# Substitutions in a minibinder against a Flavobacterium lipocalin-like protein

The target is a lipocalin-like domain-containing protein from Flavobacterium, or possibly one domain of it. The site spans β-strands and adjoining loops, and mixes aromatic, aliphatic and acidic side chains.

Target sequence: MKHKFLALGLAGLFMTSCSSDDDNSNNVNMSLLTTKKWYYVSDRVNGETIPYEDHETCGKDYVEFTTTGTVSHVDVWNCNGNTPETETIPGTYNVTGKNIVINMAGFTLGANVKRLTSETLVLESQYDYDEDGTPETVTQTYTSQP

Starting binder, a helical protein of 71 residues: GMTEKQKKLLEELFNEILVVGRPASSLSPRMKRNSKEMLAFAEDVLENDPEVSEAMRAVLRRVVRYLRRLQ

This is the structural model for those sequences.
């Protein structure tokens, strides 16, 4: 009885932990996406990773998604002493499968959610940086850790 | 207002600043070549065009702050 119960519990624990924490589904985990501030970390294009360098000492820049379909890009552009001065660019977003479409200030931006965990968001998009008619894959990495 | 060239350049800056999050020192060569023109454009719209949406004004203010780092 005890060995049967322990074996079932361990197997269930492994399956539950692997399934619940892994973003391998065909859909974005909306509770992870919408409950965090996503601070800029770096981008990667053409094999080069470039760190985000525009954070202020009094506060960091981030993107935030709501459950009501709004998205905000928050820029901490100045420190008044230790008080951050911020500006928010508002927008809307829609998620279909793993794709996010953002509408902001009359622009439409599309990306694929490459990775989403409790600490990390990675977006992937296509953009023609070198104007050769062939878009490059760009990845953006964000952290939920301030 | 906005010419087709200015609209395209602004859309590209918006992608580089907001989607990519690229620092000003790492802007693409095309954006660097056009940065003085785009800065002057953004400043002119902010000062002289009352019909631009508040969301676009916020974008333009961020573009101005961003491009001034190159100057």
């Amino acid at each position: 009885m005890k060995h049967k119960f322990l074996a079932l519990g361990l197997a269930g624990l492994f399956m539950t932990s692997c399934s619940s924490d892994d973003d391998n589904s065909n859909n974005v985990n909306m509770s992870l996406l919408t409950t965090k501030k996503w601070y800029y970390v770096s981008d990667r294009v053409n094999g080069e990773t470039i760190p985000y360098e525009d954070h202020e000492t009094c506060g960091k820049d981030y993107v935030e998604f709501t459950t009501t379909g709004t998205v905000s890009h928050v820029d901490v552009w100045n420190c008044n002493g230790n008080t951050p001065e911020t500006e928010t660019i508002p927008g809307t977003y829609n998620v279909t499968g793993k794709n996010i479409v953002i509408n902001m200030a009359g622009f439409t931006l599309g990306a694929n959610v490459k990775r989403l965990t409790s600490e990390t968001l990675v977006l992937e998009s296509q953009y023609d940086y070198d104007e050769d008619g062939t878009p490059e894959t760009v990845t953006q990495t964000y952290t939920s850790q301030p | 207002g906005m010419t087709e060239k200015q609209k395209k350049l602004l859309e590209e800056l918006f992608n580089e600043i907001l989607v990519v999050g690229r620092p000003a020192s790492s802007l693409s060569p095309r954006m660097k070549r056009n940065s003085k023109e785009m800065l002057a454009f953004a400043e002119d719209v902010l000062e002289n065009d009352p019909e631009v949406s508040e969301a676009m004004r916020a974008v333009l203010r961020r573009v101005v702050r961003y491009l001034r780092r190159l100057q």

Binder helix 1 lies against target F107, L109 and Y127, while helix 3 runs past target P90 and I89 toward D75 and D54. All structures and outcomes here are computational predictions, and none is a laboratory measurement. Each design is compared with the parent sequence, the best one up to that point.

## 1. A58V and R65T

Predicted binding strength for the A58V/R65T variant is far lower than for the parent sequence. In the parent, binder A58 touches target E87, while binder R65 forms salt bridges with target D75 and E87 and rests against target W77. The variant cannot be placed reliably, so its contacts offer no explanation. Both new residues are β-branched and may strain helix 3, but neither can be singled out.

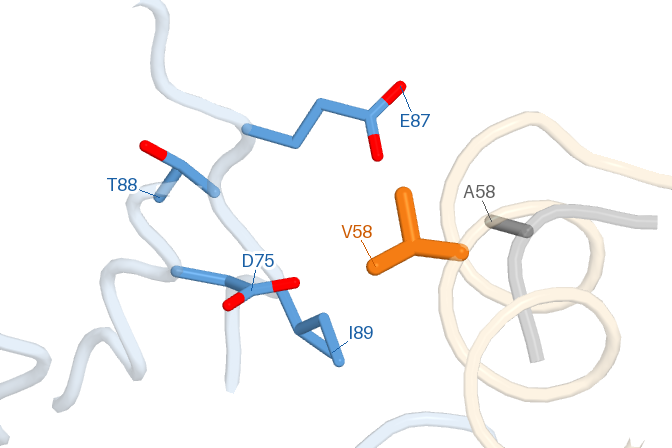
A58V is shown near target D75, E87 and I89, with the old side chain gray, the new one orange and target residues blue. In every panel, a dashed line is a polar contact in that particular model; the text follows the consensus of the predictions, so the two can differ.

## 2. N15F

The binder is changed by N15F, and the predicted result is stronger binding. In helix 1, the asparagine touches target Y127, whereas phenylalanine also reaches target Y129. An aromatic ring probably suits these tyrosines better than a small polar amide does. N15F is carried forward.

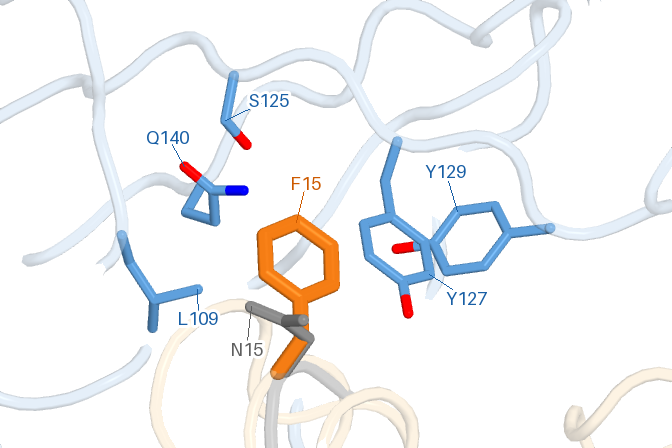
N15F is shown with target L109, Y127 and Y129.

## 3. P23Y

According to the prediction, the P23Y variant binds the target worse than the parent sequence. Proline, in the loop after helix 1, sits against target I50 and E53, and tyrosine keeps only E53. Binder F15 also loses target Y129, although new hydrogen bonds form elsewhere. Proline's rigidity may help shape this loop.

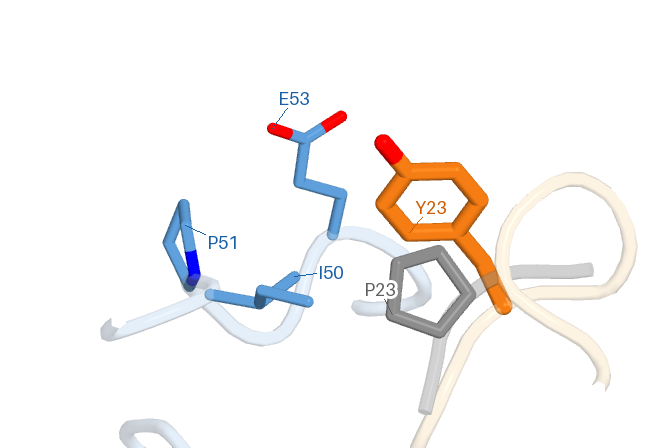
P23Y is shown with target I50, P51 and E53.

## 4. L18I and R62K

Modelled binding strength for the L18I/R62K variant is higher than for the parent sequence. In helix 1, isoleucine preserves leucine's packing against target H73 and I89 and its backbone hydrogen bond to target Y40. In helix 3, lysine keeps the salt bridge to target D75 but trades arginine's links to target Y52 and D54 for a hydrogen bond to target H73. A better fit around H73 is plausible, though the two contributions cannot be separated. Both substitutions are carried forward.

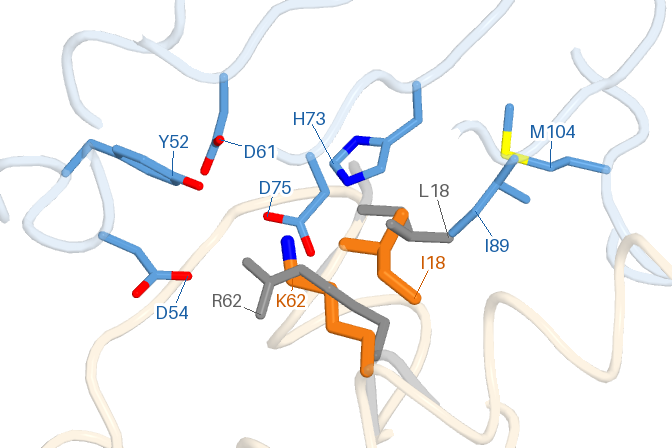
R62K and L18I are shown with target Y52, D54, H73, D75 and I89.

## 5. E11D and A58M

The binder receives E11D and A58M, with no net effect on predicted binding. Position 11 in helix 1 exchanges contact with target F107 for a hydrogen bond to target Y127. Methionine at 58 keeps target E87 and reaches target I89, which binder I18 no longer touches. These gains and losses may cancel, and the parent is retained.

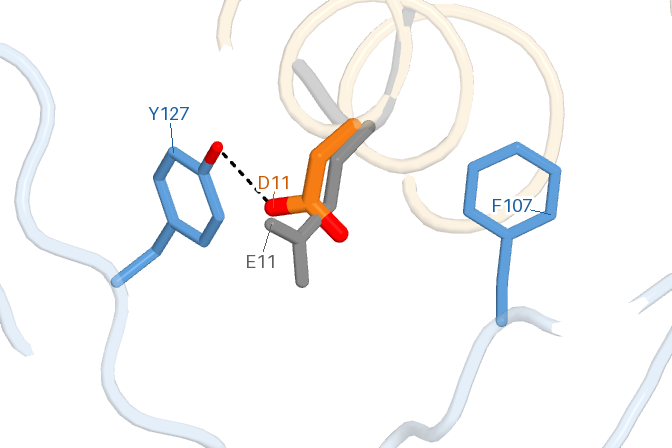
E11D is shown with target F107 and Y127.

## 6. A55F

The A55F variant is predicted to bind far worse than the parent sequence. Alanine in helix 3 nestles against target P90 and A105. Phenylalanine meets target I89 and P90 instead, the binder shifts, and binder L10, F15 and V20 lose contacts. The ring is probably too bulky for this close approach.

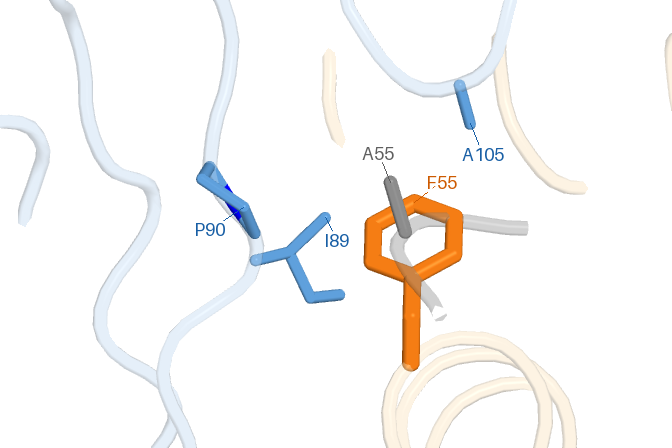
A55F is shown with target I89, P90 and A105.

## 7. R61G

Computed binding strength for the R61G variant is lower than for the parent sequence. Arginine in helix 3 forms a salt bridge with target E87, which glycine scarcely reaches. The lost charge pairing is a likely cause, and glycine may also loosen the helix.

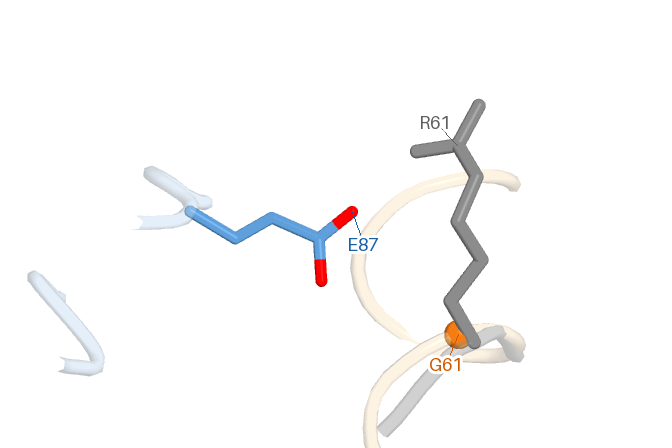
R61G is shown with target E87.

## 8. F14H and K62V

F14H and K62V are introduced together, and predicted binding is impaired. Histidine in helix 1 keeps target F107 but swaps target M104 for A105. Valine touches target D75, E87 and I89 without lysine's salt bridge or hydrogen bond. The binder moves, and its I18 backbone loses the bond to target Y40. Poorer nonpolar packing at 14, the missing charge at 62, or both could be responsible.

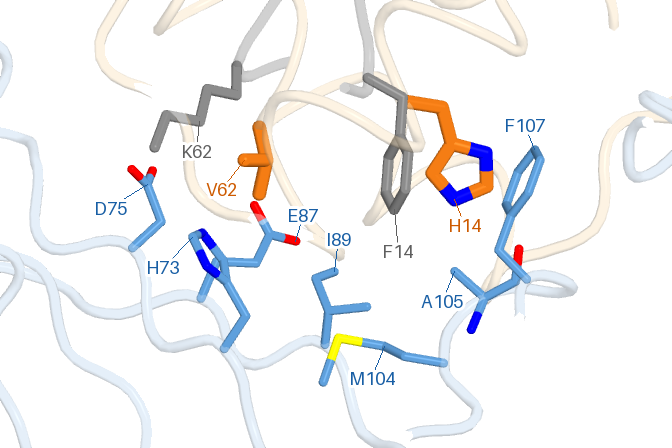
K62V and F14H are shown with target H73, D75, M104 and F107.

## 9. E12L

In the prediction, the E12L variant binds much like the parent sequence. This helix 1 position moves its contact from target Y129 to Y127, and binder S26 picks up target I50. Exchanging one tyrosine for the other appears to be an even trade, and E12L is not kept.

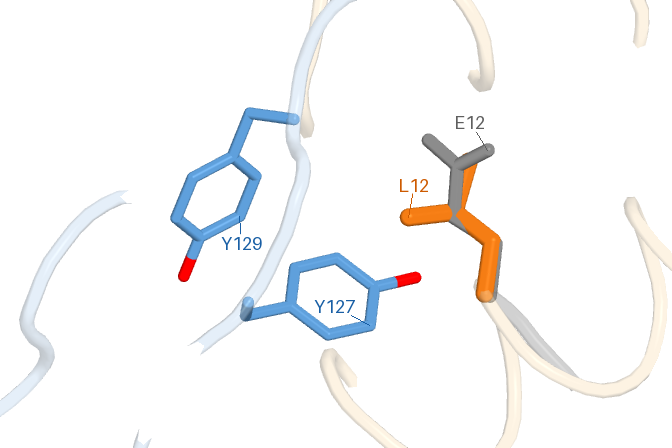
E12L is shown with target Y127 and Y129.

## 10. F14Y

Expected binding strength for the F14Y variant is level with that of the parent sequence, which stays in place. Either ring lies against target M104 and F107, suggesting that the hydroxyl is tolerated but adds little. Elsewhere, binder K62 exchanges its hydrogen bond to target H73 for a salt bridge with target D54.

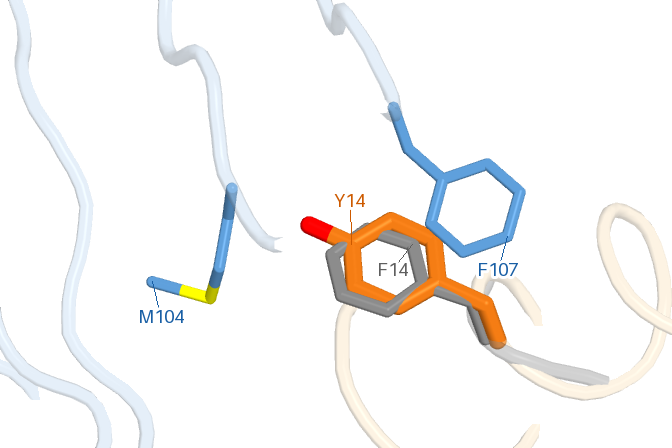
F14Y is shown with target M104 and F107.

## 11. E12V

The binder is changed by E12V, leaving predicted binding essentially unaltered. Glutamate rests against target Y129, whereas valine only grazes target Y127 and Y129. Together with E12L, this suggests that side chain 12 contributes little. The parent is retained.

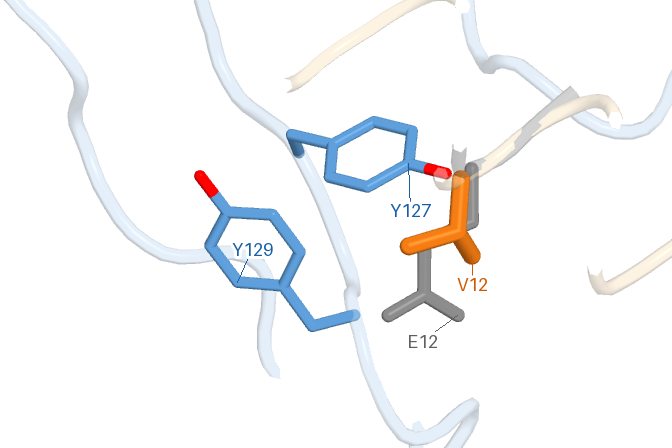
E12V is shown with target Y127 and Y129.

## 12. I18Q

According to the prediction, the I18Q variant binds worse than the parent sequence. Glutamine keeps isoleucine's contacts with target Y40, H73 and I89, but the binder repositions and its K62 loses the hydrogen bond to target H73. A polar amide is probably a poorer neighbour for target I89 than an aliphatic side chain is.

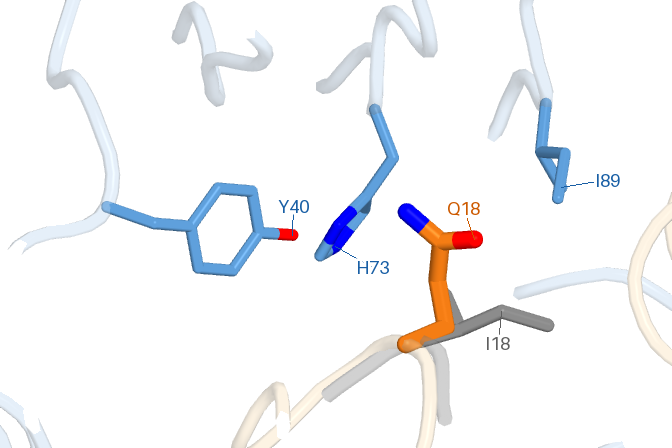
I18Q is shown with target Y40, H73 and I89.

## 13. E16D

Predicted binding strength for the E16D variant is about equal to that of the parent sequence. The shorter acid in helix 1 gives up target Y129 and hydrogen-bonds to target Y127. That bond may offset losses elsewhere, including the salt bridge from binder R22 to target D43. E16D is not adopted.

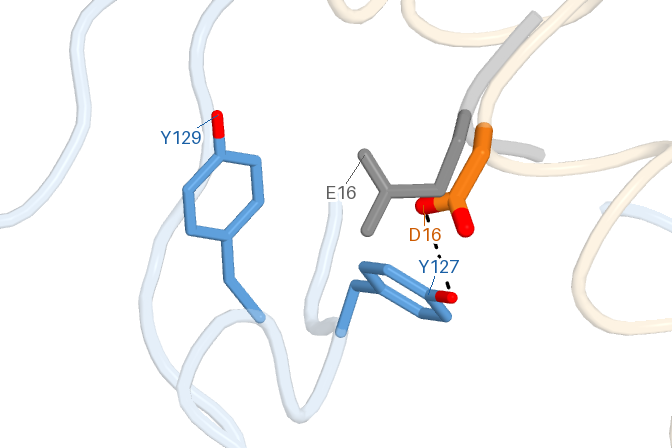
E16D is shown with target Y127 and Y129.

## 14. R65Y

The binder receives R65Y, with no net change in modelled binding. Tyrosine forfeits the salt bridges to target D75 and E87, keeps target W77 and adds target H55 as the binder shifts. Aromatic packing may compensate, so the loss of these salt bridges need not explain design 1. The parent is unchanged.

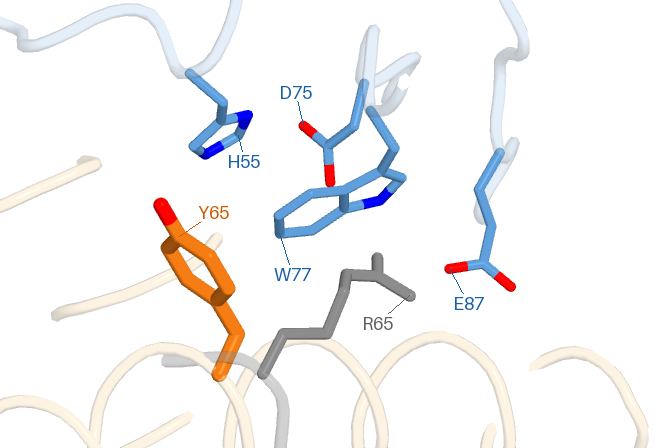
R65Y is shown with target H55, D75, W77 and E87.

## 15. I18H

The I18H variant is expected to bind worse than the parent sequence. Histidine retains target I89 and the backbone bond to target Y40, but its packing against target H73 disappears, as does binder K62's hydrogen bond to that residue. As with I18Q, the result points to a preference for an aliphatic side chain.

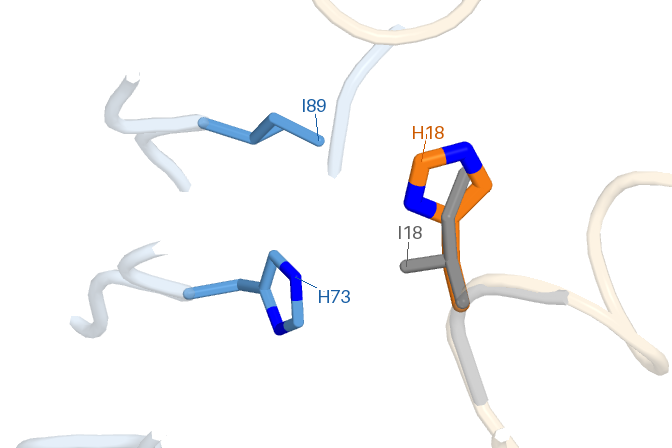
I18H is shown with target H73 and I89, with the old binder superimposed on the new pose.

## 16. M56L

Computed binding strength for the M56L variant is on a par with that of the parent sequence. In helix 3, leucine maintains methionine's contact with target F107 and adds target A105. Either nonpolar side chain seems adequate, and methionine stays.

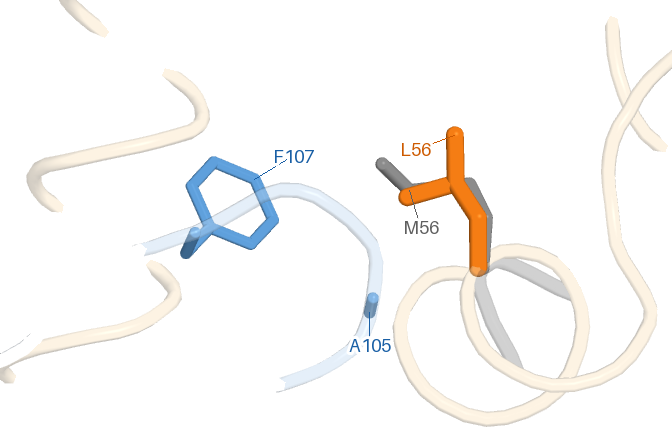
M56L is shown with target A105 and F107.

## 17. R69V

R69V is introduced, and no net effect on binding is predicted. Arginine near the end of helix 3 pairs with target D54, while valine makes no lasting contact with the target. This salt bridge appears dispensable, but the substitution offers no gain and is not kept.

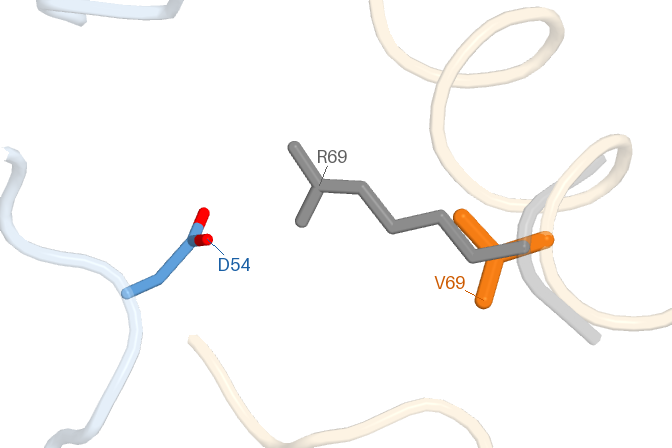
R69V is shown with target D54.

## 18. V19A

According to the prediction, the V19A variant binds the target better than the parent sequence. Near the end of helix 1, alanine gives up valine's contact with target L109, keeps the backbone hydrogen bond to target Q140 and adds one to target Y142. Binder E12 and E16 also engage target Y127. The smaller side chain may let the backbone settle closer to the strands. V19A is carried forward.

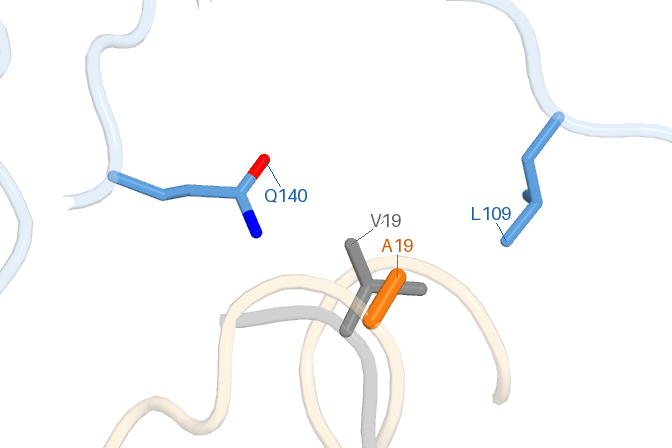
V19A is shown with target L109 and Q140.

## Final design

The best design overall combines N15F, L18I, V19A and R62K. Its predicted binding is far better than that of the starting binder, and its interface is modelled with confidence.

Final sequence: GMTEKQKKLLEELFFEIIAVGRPASSLSPRMKRNSKEMLAFAEDVLENDPEVSEAMRAVLRKVVRYLRRLQ

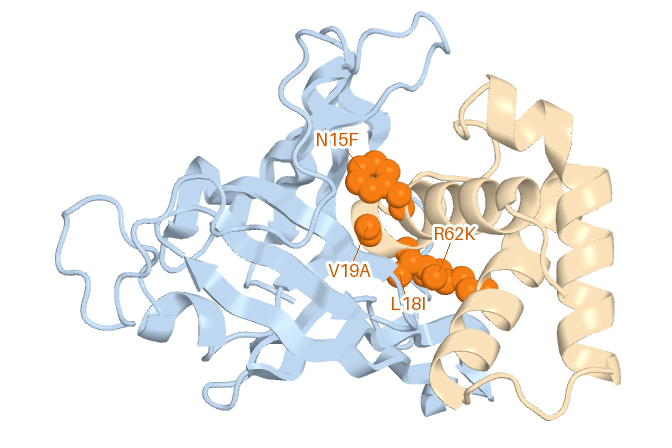
The whole final complex is shown with the target pale blue, the binder pale orange and the side chains changed by N15F, L18I, V19A and R62K as orange spheres.

## What the target wants from a binder

On binder helix 1, the predictions favor phenylalanine at 15 beside target Y127, an aliphatic residue at 18 against target H73 and I89, and a small residue at 19, where the backbone bonds to target Q140 and Y142. Phenylalanine and tyrosine serve similarly at 14, against target M104 and F107. In the following loop, proline is preferred to tyrosine at 23.

On helix 3, they favor a small residue at 55 beside target P90 and arginine at 61 facing target E87. Lysine at 62 pairs with target D75, although its gain is seen only together with L18I. Binder positions 12, 16, 56 and 69 tolerate the substitutions tried, and 65 accepts tyrosine.

The predictions argue against a bulky ring at 55, polar residues at 18 and glycine at 61. They also disfavor A58V with R65T, and F14H with K62V, without showing which member of each pair does the harm.